The starting design is a 93-residue minibinder that lays its β-sheet against the pyrophosphatase PpaX from Piscirickettsia.

Target: MTPTLFFDFDGTLADSFNTAISIINILADQYHFQSIQQDDIAIFKQQSLGKTLKRLGIKWYQLPQIIISARQLFNQKLQEVPTFHYWLPILKQLHQKNVQLIILSSNSEDNIQAFLTQHQWQPYFKQIIAGSSLFGKARLIHKTCNQYNINPKHAYYIGDEARDIKAAKQLQMTSIAVSWGFQCPEFLQQYQPDYLIHHPEKLLEILGIQPV

Starting binder: MDYTSQITRFGDVTTLAVKVKNGDNIVVLYVVKIGDEIVVESKSNREPRPTKLFEARSEEELKRKLREAYEKYKDISQDKELAKGIEVALEIL

Predicted starting complex, target first:
């Protein structure tokens, strides 16, 4: 059975945390919430987003407009967003071994496509899935699995936030947390991922693929 | 009565906005989810501030409270835009 890897985008494939901080601070003046200081960053990586938003004083009714503005600003800053580690050789090896690579993300499909094109990663990913449901991340994964005849028990979810671990567990998929993204490894470990990895090369080992 | 809807996401924040327009009257229903916390608010262009309608902690509770809110507002003439927004949100969810 060919394995399938589902990837989150921000904080997993795209090194977008500093870009996200920059965007939040641009919006802080517009929407009258507290800007993020350098000393706050370690705290934010050790807690839920909800706690972070309360600390910044962001009002809930502001969030839809803040998110729309943030996506527009992200698009404008896209050229500045780097990748993590040496993903490209790993993606090539996974693709050469017929591992299916799917991006599932809350970011816009346009932003993800532009990032993949910029870094020449577009050939390695079978699909980009941008969900639109309030509760439906697990439903979207389940729909994708049915569409592509993927058994979730032979699939892996790679992500940098606790919500990725929760989604994988709900579908009985293998959860792989990465240590280099938006939430720190100590926080992620509390959600008991099946693996916590520090480098993309570990994916090859987990799948039994000999590195080149 | 015309409406549009939009779902946006950033991290574990997801929002649904349903905008209902009836002549000059505009009401937006916001459903905002941060982790397990859900807040439902409305904003009318006839009011300076949004109105919090309720909170919820699960999809089941959200839908139940939306149905209760729909029943509260559906037969009140000044709340017909809000009632439409709630109806649309229930269809999307």
């Amino acid at each position: 059975m060919t394995p399938t890897l589902f990837f989150d985008f921000d904080g997993t494939l795209a090194d977008s945390f500093n870009t996200a901080i920059s965007i939040i601070n641009i919006l802080a003046d517009q929407y009258h919430f507290q800007s993020i200081q350098q000393d706050d960053i370690a705290i934010f990586k050790q807690q839920s987003l909800g706690k972070t938003l309360k600390r910044l004083g962001i009002k809930w009714y502001q969030l839809p407009q803040i998110i729309i503005s943030a996506r527009q600003l992200f698009n404008q800053k896209l050229q500045e967003v780097p990748t993590f580690h040496y993903w490209l050789p790993i993606l090539k090896q996974l693709h050469q071994k017929n591992v299916q690579l799917i991006i599932l993300s809350s970011n816009s499909e346009d932003n993800i496509q532009a990032f993949l094109t910029q870094h020449q990663w577009q050939p390695y990913f079978k699909q980009i899935i941008a969900g639109s449901s309030l509760f439906g991340k697990a439903r979207l994964i389940h729909k994708t699995c049915n569409q592509y005849n993927i058994n979730p028990k032979h699939a892996y979810y790679i992500g940098d936030e606790a919500r990725d671990i929760k989604a994988a567990k709900q579908l009985q998929m293998t959860s792989i947390a990465v240590s280099w993204g938006f939430q720190c490894p100590e926080f992620l470990q509390q959600y008991q991922p099946d693996y916590l990895i520090h480098h993309p090369e570990k994916l090859l080992e987990i799948l039994g693929i000999q590195p080149v | 009565m015309d409406y549009t809807s939009q779902i946006t996401r950033f991290g574990d924040v997801t929002t649904l906005a349903v905008k209902v327009k009836n002549g000059d009257n505009i009401v937006v229903l916001y459903v905002v989810k941060i982790g397990d916390e859900i807040v439902v608010e409305s904003k009318s262009n006839r009011e300076p501030r949004p109105t919090k309608l309720f909170e919820a902690r699960s999809e089941e509770e959200l839908k139940r409270k939306l149905r209760e809110a729909y029943e509260k507002y559906k037969d009140i003439s000044q709340d017909k835009e809000l009632a439409k927004g709630i109806e649309v949100a229930l269809e999307i969810l």

Binder strands 1 to 4 meet a helical stretch of the target bearing W60, L63, P64 and I67. Binder K33, I38, L62 and L93 gather around a second site, the target loop carrying L134 and F135. All structures and outcomes here are computed, not measured, and real binding may differ. Each mutant is built on the best design so far, the incumbent, and compared with it.

The first mutation, V32W, replaces a strand 3 valine resting against target W60. Predicted binding deteriorates sharply. The mutant has no reliable placement on the target, suggesting that the site lacks room for an indole ring.

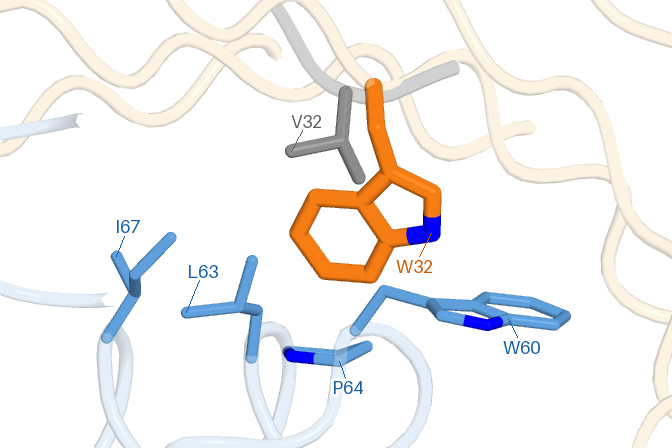
V32W near target W60, L63, P64 and I67, with the old side chain gray, the new one orange and target residues blue. Dashes in these pictures mark polar contacts in a single prediction; the text follows the consensus of the predictions, so the two can differ.

R9E reverses the charge of a strand 1 residue that touches target S106 and makes a backbone hydrogen bond to target R71. Incorporating it is expected to boost affinity greatly, and this mutant becomes the incumbent. The glutamate keeps both contacts and adds a salt bridge to target R163, likely turning repulsion into attraction. Binder T8 and F10 also settle against target R71.

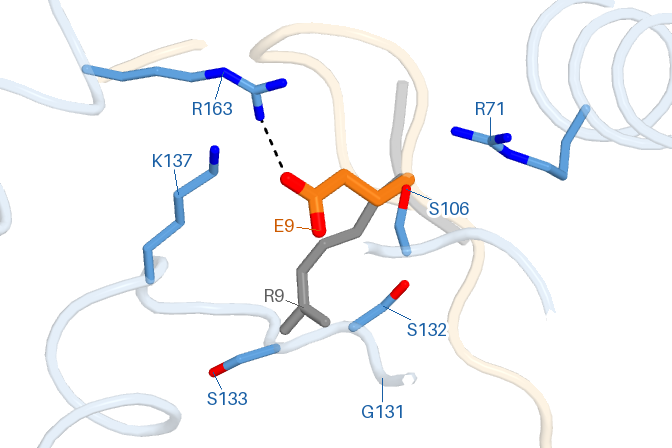
R9E with target R71, S106 and R163.

E59P alters a helix 1 glutamate that lies against target F135 and pairs with target R139. It severely weakens modelled binding. Proline holds no lasting contact, and binder K33 loses target F135. With its constrained backbone and missing amide hydrogen, proline may distort the helix.

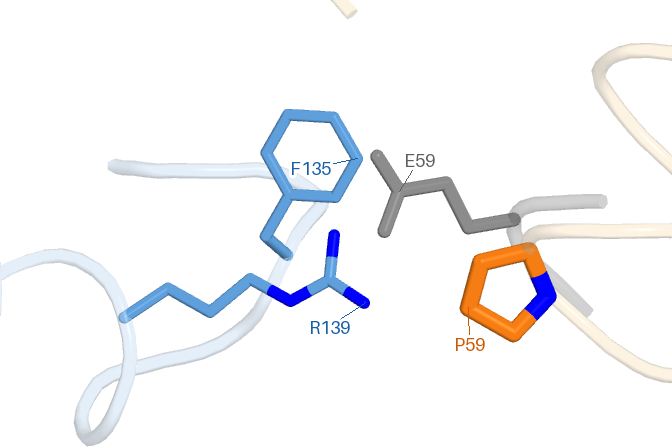
E59P beside target F135 and R139.

E41A shortens a strand 4 residue that only grazes target W60, Y61 and P64. Binding is predicted to persist about unchanged, so the incumbent stays. Alanine contacts target W60, while binder Y30 loses a hydrogen bond to target Q65. The glutamate's charge apparently contributes little.

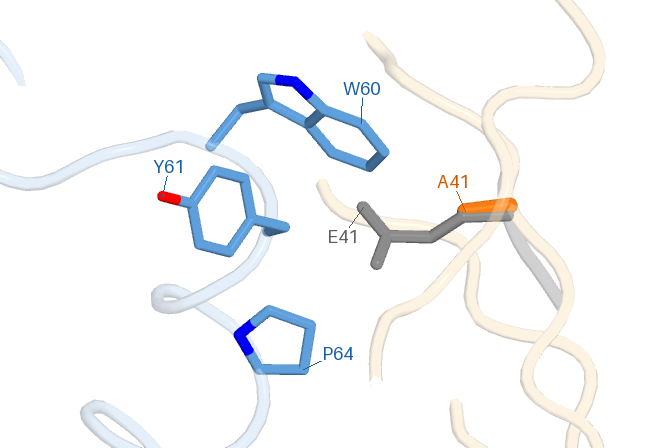
E41A with target W60, Y61 and P64.

E9L puts leucine in place of the strand 1 glutamate paired with target R163. It is expected to reduce affinity greatly. Leucine keeps the backbone hydrogen bond and reaches target G131 and S132, but the salt bridge is gone. Nonpolar contact seems a poor substitute for charge in this polar site.

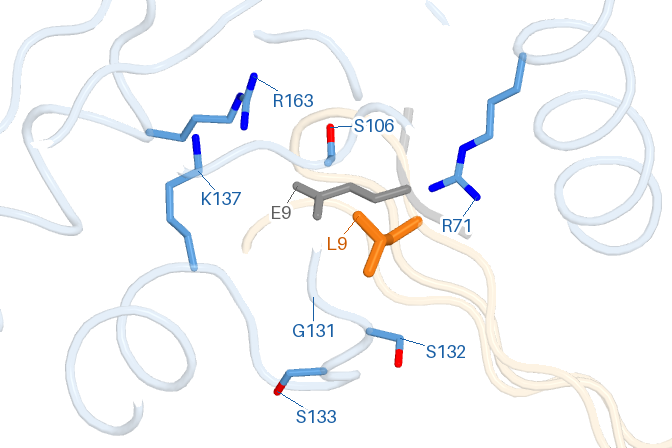
E9L among target S106, G131, S132 and R163.

T14L and T15I together change two strand 2 threonines, which touch target L134 and P64 respectively. The pair weakens predicted binding. Leucine retains target L134 and isoleucine adds target W60 and L63, but binder E9 loses its backbone hydrogen bond to target R71. The added bulk may displace strand 1, though neither mutation can be blamed alone.

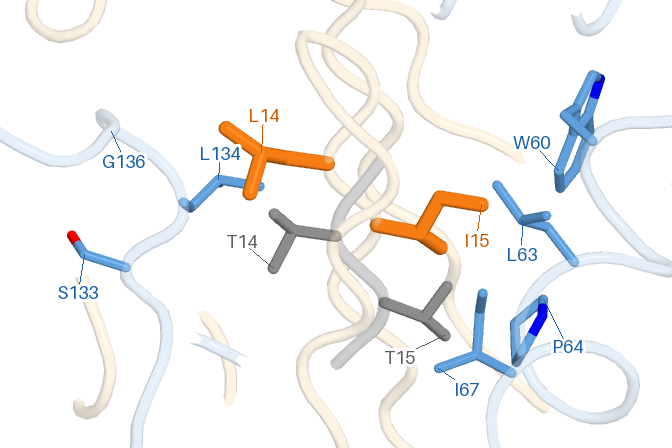
T14L and T15I near target W60, L63, P64 and L134.

I7V trims a strand 1 residue touching target S132, while K33R replaces a strand 3 lysine lying against target L134 and F135. Computed binding stays about the same, and neither is kept. Valine adds contact with target S133 and arginine hydrogen-bonds to the backbone of target L134. Both conservative changes preserve the old contacts, which may explain the tie.

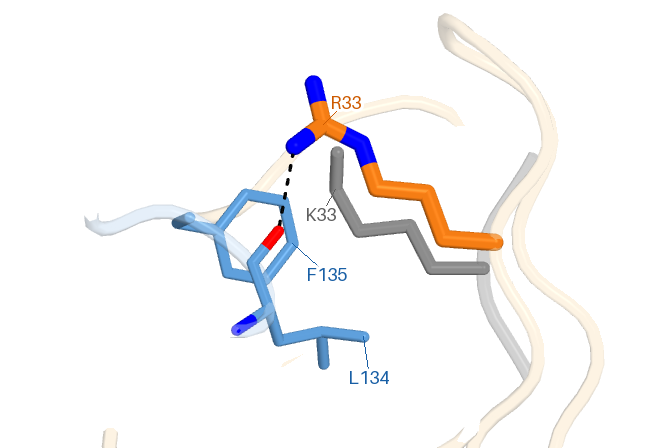
K33R beside target L134 and F135.

T15W places tryptophan on strand 2, where threonine meets target P64. Incorporating it is predicted to cut affinity steeply. No dependable bound arrangement emerges, probably because the ring cannot fit between the sheet and the target helix.

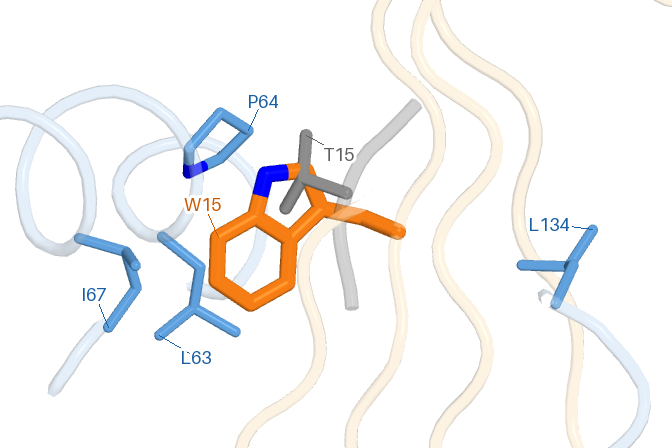
T15W with target L63, P64 and I67.

K33R now comes alone, at the lysine beside target L134 and F135. It leaves modelled binding essentially unchanged and is not retained. The hydrogen bond to the target L134 backbone reappears, while the one between binder Y30 and target Q65 is lost. Either long, basic side chain seems adequate.

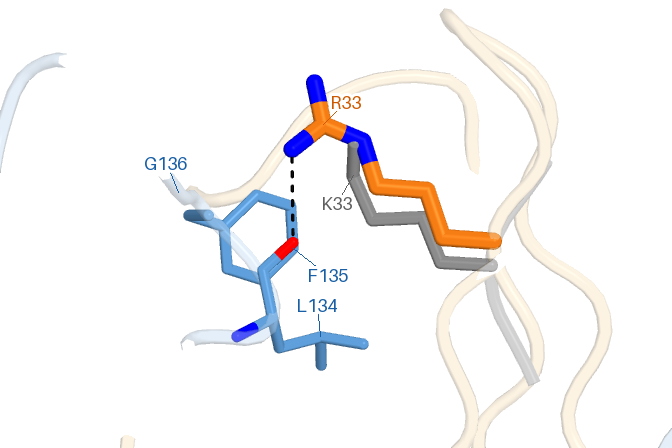
K33R with target L134, F135 and G136.

E37M removes the strand 4 carboxylate that forms a salt bridge with target K54. Predicted binding holds roughly level, and the incumbent stands. Methionine finds no stable partner, so this bridge appears dispensable, perhaps because water competes for both charges.

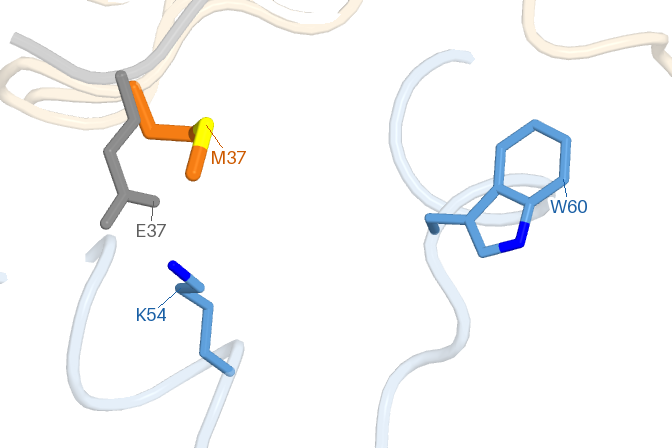
E37M near target K54 and W60.

D12Y and V13K change a loop aspartate hydrogen-bonded to target S48 and the target G50 backbone, and a strand 2 valine touching target I67. Together they are expected to reduce affinity drastically. The mutant cannot be placed with confidence. Lost hydrogen bonds, a charge forced against a nonpolar surface, or both could be responsible.

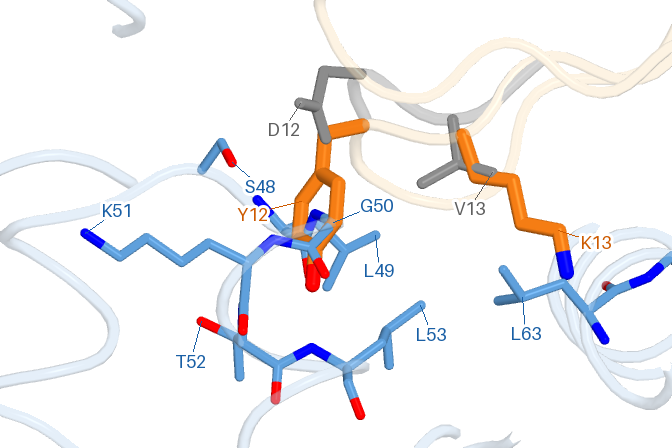
D12Y and V13K laid onto the earlier design's pose, near target S48, L49, G50 and L63.

I38L on strand 4 and E59L on helix 1 alter two neighbors of target F135, the second also paired with target R139. They greatly weaken computed binding. Binder L59 still touches the ring but has no salt bridge, and binder L38 loses steady contact. Isoleucine's shape may matter, although this pair cannot separate the two effects.

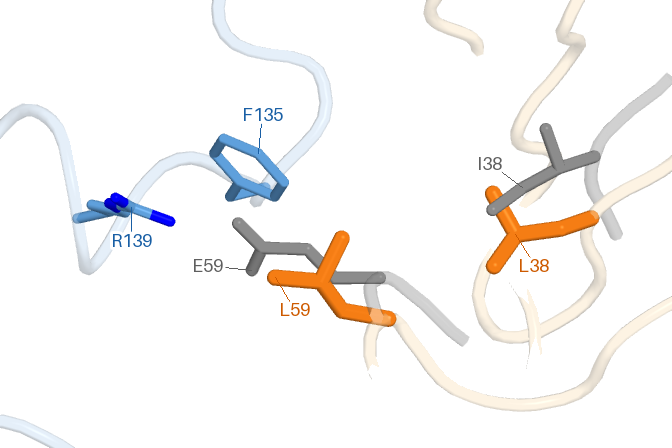
I38L and E59L with target F135 and R139.

E59A cuts the same glutamate, next to target F135 and R139, back to a methyl group. Binding is predicted to remain much as it was, so the incumbent keeps E59. Alanine still touches target F135 without the salt bridge. Losing that bridge is therefore unlikely to explain the proline or double-leucine results.

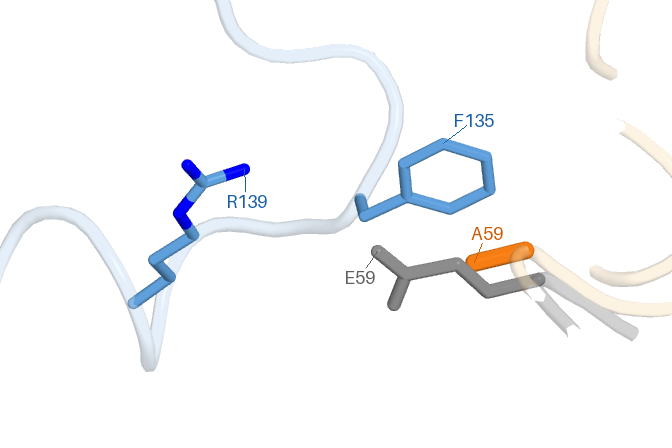
E59A beside target F135 and R139.

F10L shrinks a strand 1 residue nestled among target L49, I67, A70, R71 and F74. It is not expected to alter affinity appreciably and is not carried forward. Leucine reaches only target L49 and I67. The contacts do not explain why so much can be given up.

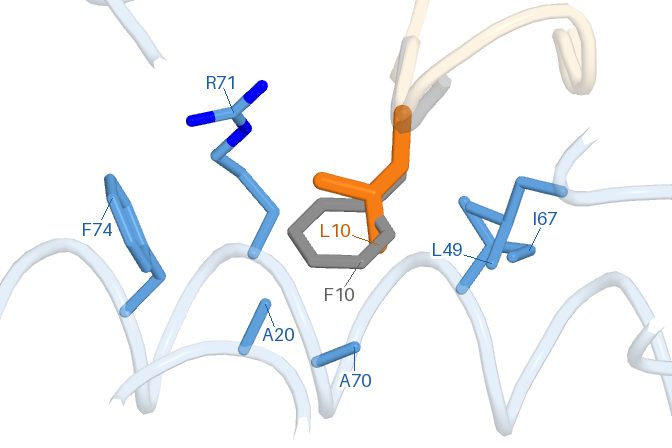
F10L among target L49, I67, A70, R71 and F74.

G11R adds a side chain to a loop glycine whose backbone hydrogen-bonds to target R163. It weakens predicted binding. Arginine pairs with target E161 and touches target F182, but sits close to the positive target R163, and binder D12 loses its hydrogen bond to target S48. Repulsion and a disturbed loop plausibly outweigh the gains.

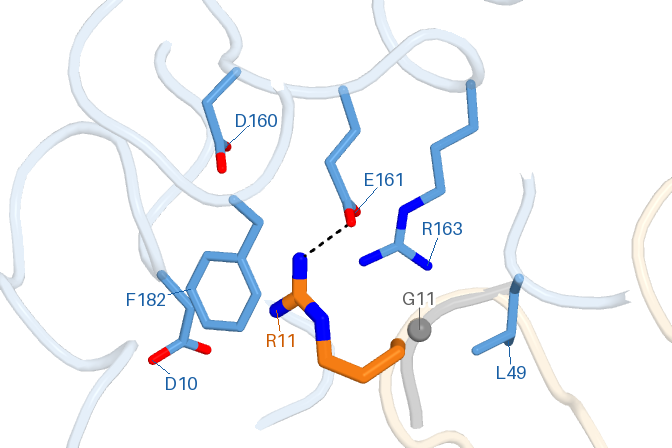
G11R with target E161, R163 and F182.

V39L lengthens a strand 4 residue resting on target W60. Modelled binding improves, and this mutant, which also carries R9E, becomes the incumbent. No new partner appears, though leucine's longer reach may cover the indole more snugly.

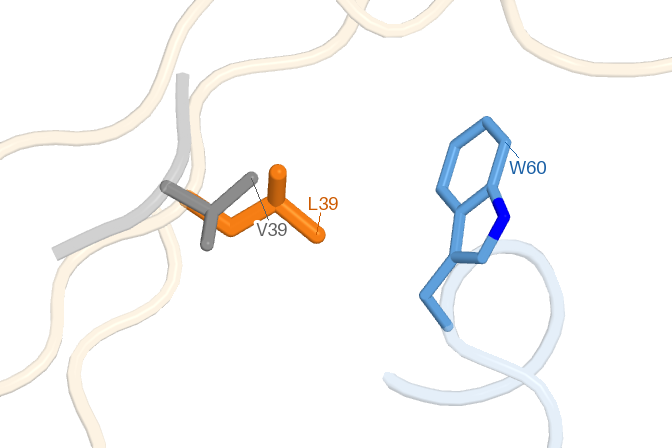
V39L beside target W60.

E9R returns arginine to strand 1 in place of the glutamate paired with target R163. Incorporating it is expected to reduce affinity. The backbone hydrogen bond to target R71 survives, but two positive charges now sit together, supporting the inference that this position favors an acid.

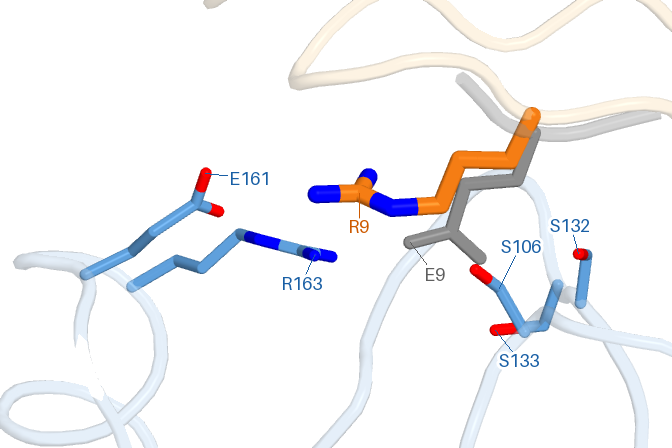
E9R with target S106, E161 and R163.

T15V on strand 2 and E41L on strand 4 replace polar residues that both touch target P64, the glutamate also meeting target W60. The pair strengthens predicted binding, and both enter the incumbent. Valine adds target I67, leucine keeps both old partners, and binder E9 gains a hydrogen bond to target S106. Modest nonpolar side chains likely suit this hydrophobic face, but the credit cannot be divided.

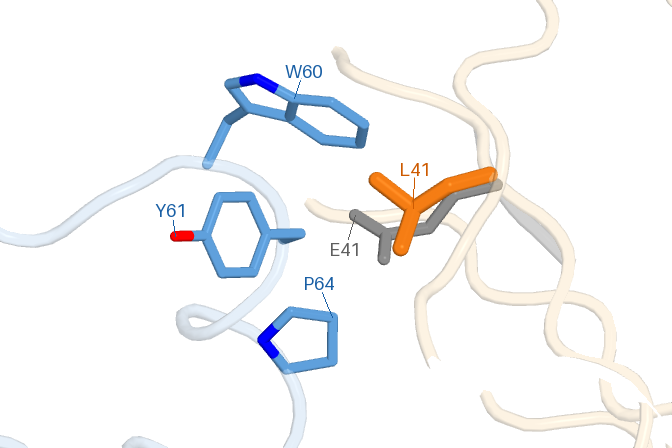
E41L with target W60, Y61 and P64.

The best design overall carries R9E, T15V, V39L and E41L. Its interface is modelled with confidence, and it is predicted to bind far better than the start.

Final binder: MDYTSQITEFGDVTVLAVKVKNGDNIVVLYVVKIGDEILVLSKSNREPRPTKLFEARSEEELKRKLREAYEKYKDISQDKELAKGIEVALEIL

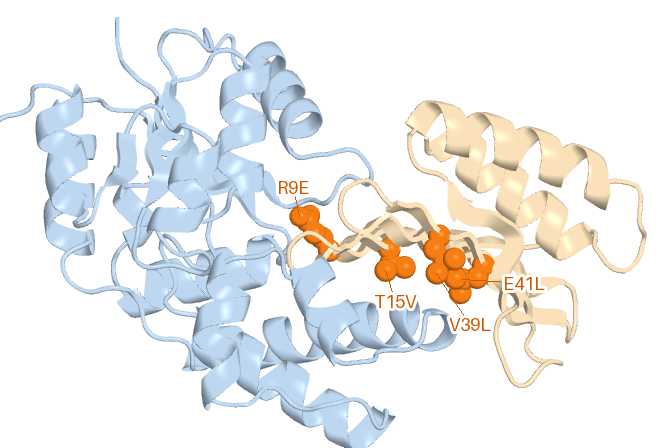
The final complex, with the target pale blue, the binder pale orange and side chains that differ from the start as orange spheres.

The predictions favor a binder that matches each part of this target with different chemistry. The clearest preference is for glutamate at binder position 9, opposite target R163, followed by a loop that keeps G11 and the hydrogen bonds of D12. Against the helical face from target W60 to I67, they favor small to medium hydrophobic residues: valine at binder positions 13, 15 and 32, and leucine at 39 and 41, although the support for D12, V13, V15 and L41 comes from paired mutations. Binder position 10 accepts phenylalanine or leucine. Around target L134 and F135, the favored arrangement keeps an intact binder helix 1, lysine or arginine at 33, and probably isoleucine at 38.

The predictions disfavor tryptophan at binder positions 15 and 32, positive charge near target R163, and proline at binder position 59. They are largely indifferent to the salt bridges of binder E37 and E59, so a charge pair's value depends on where it sits.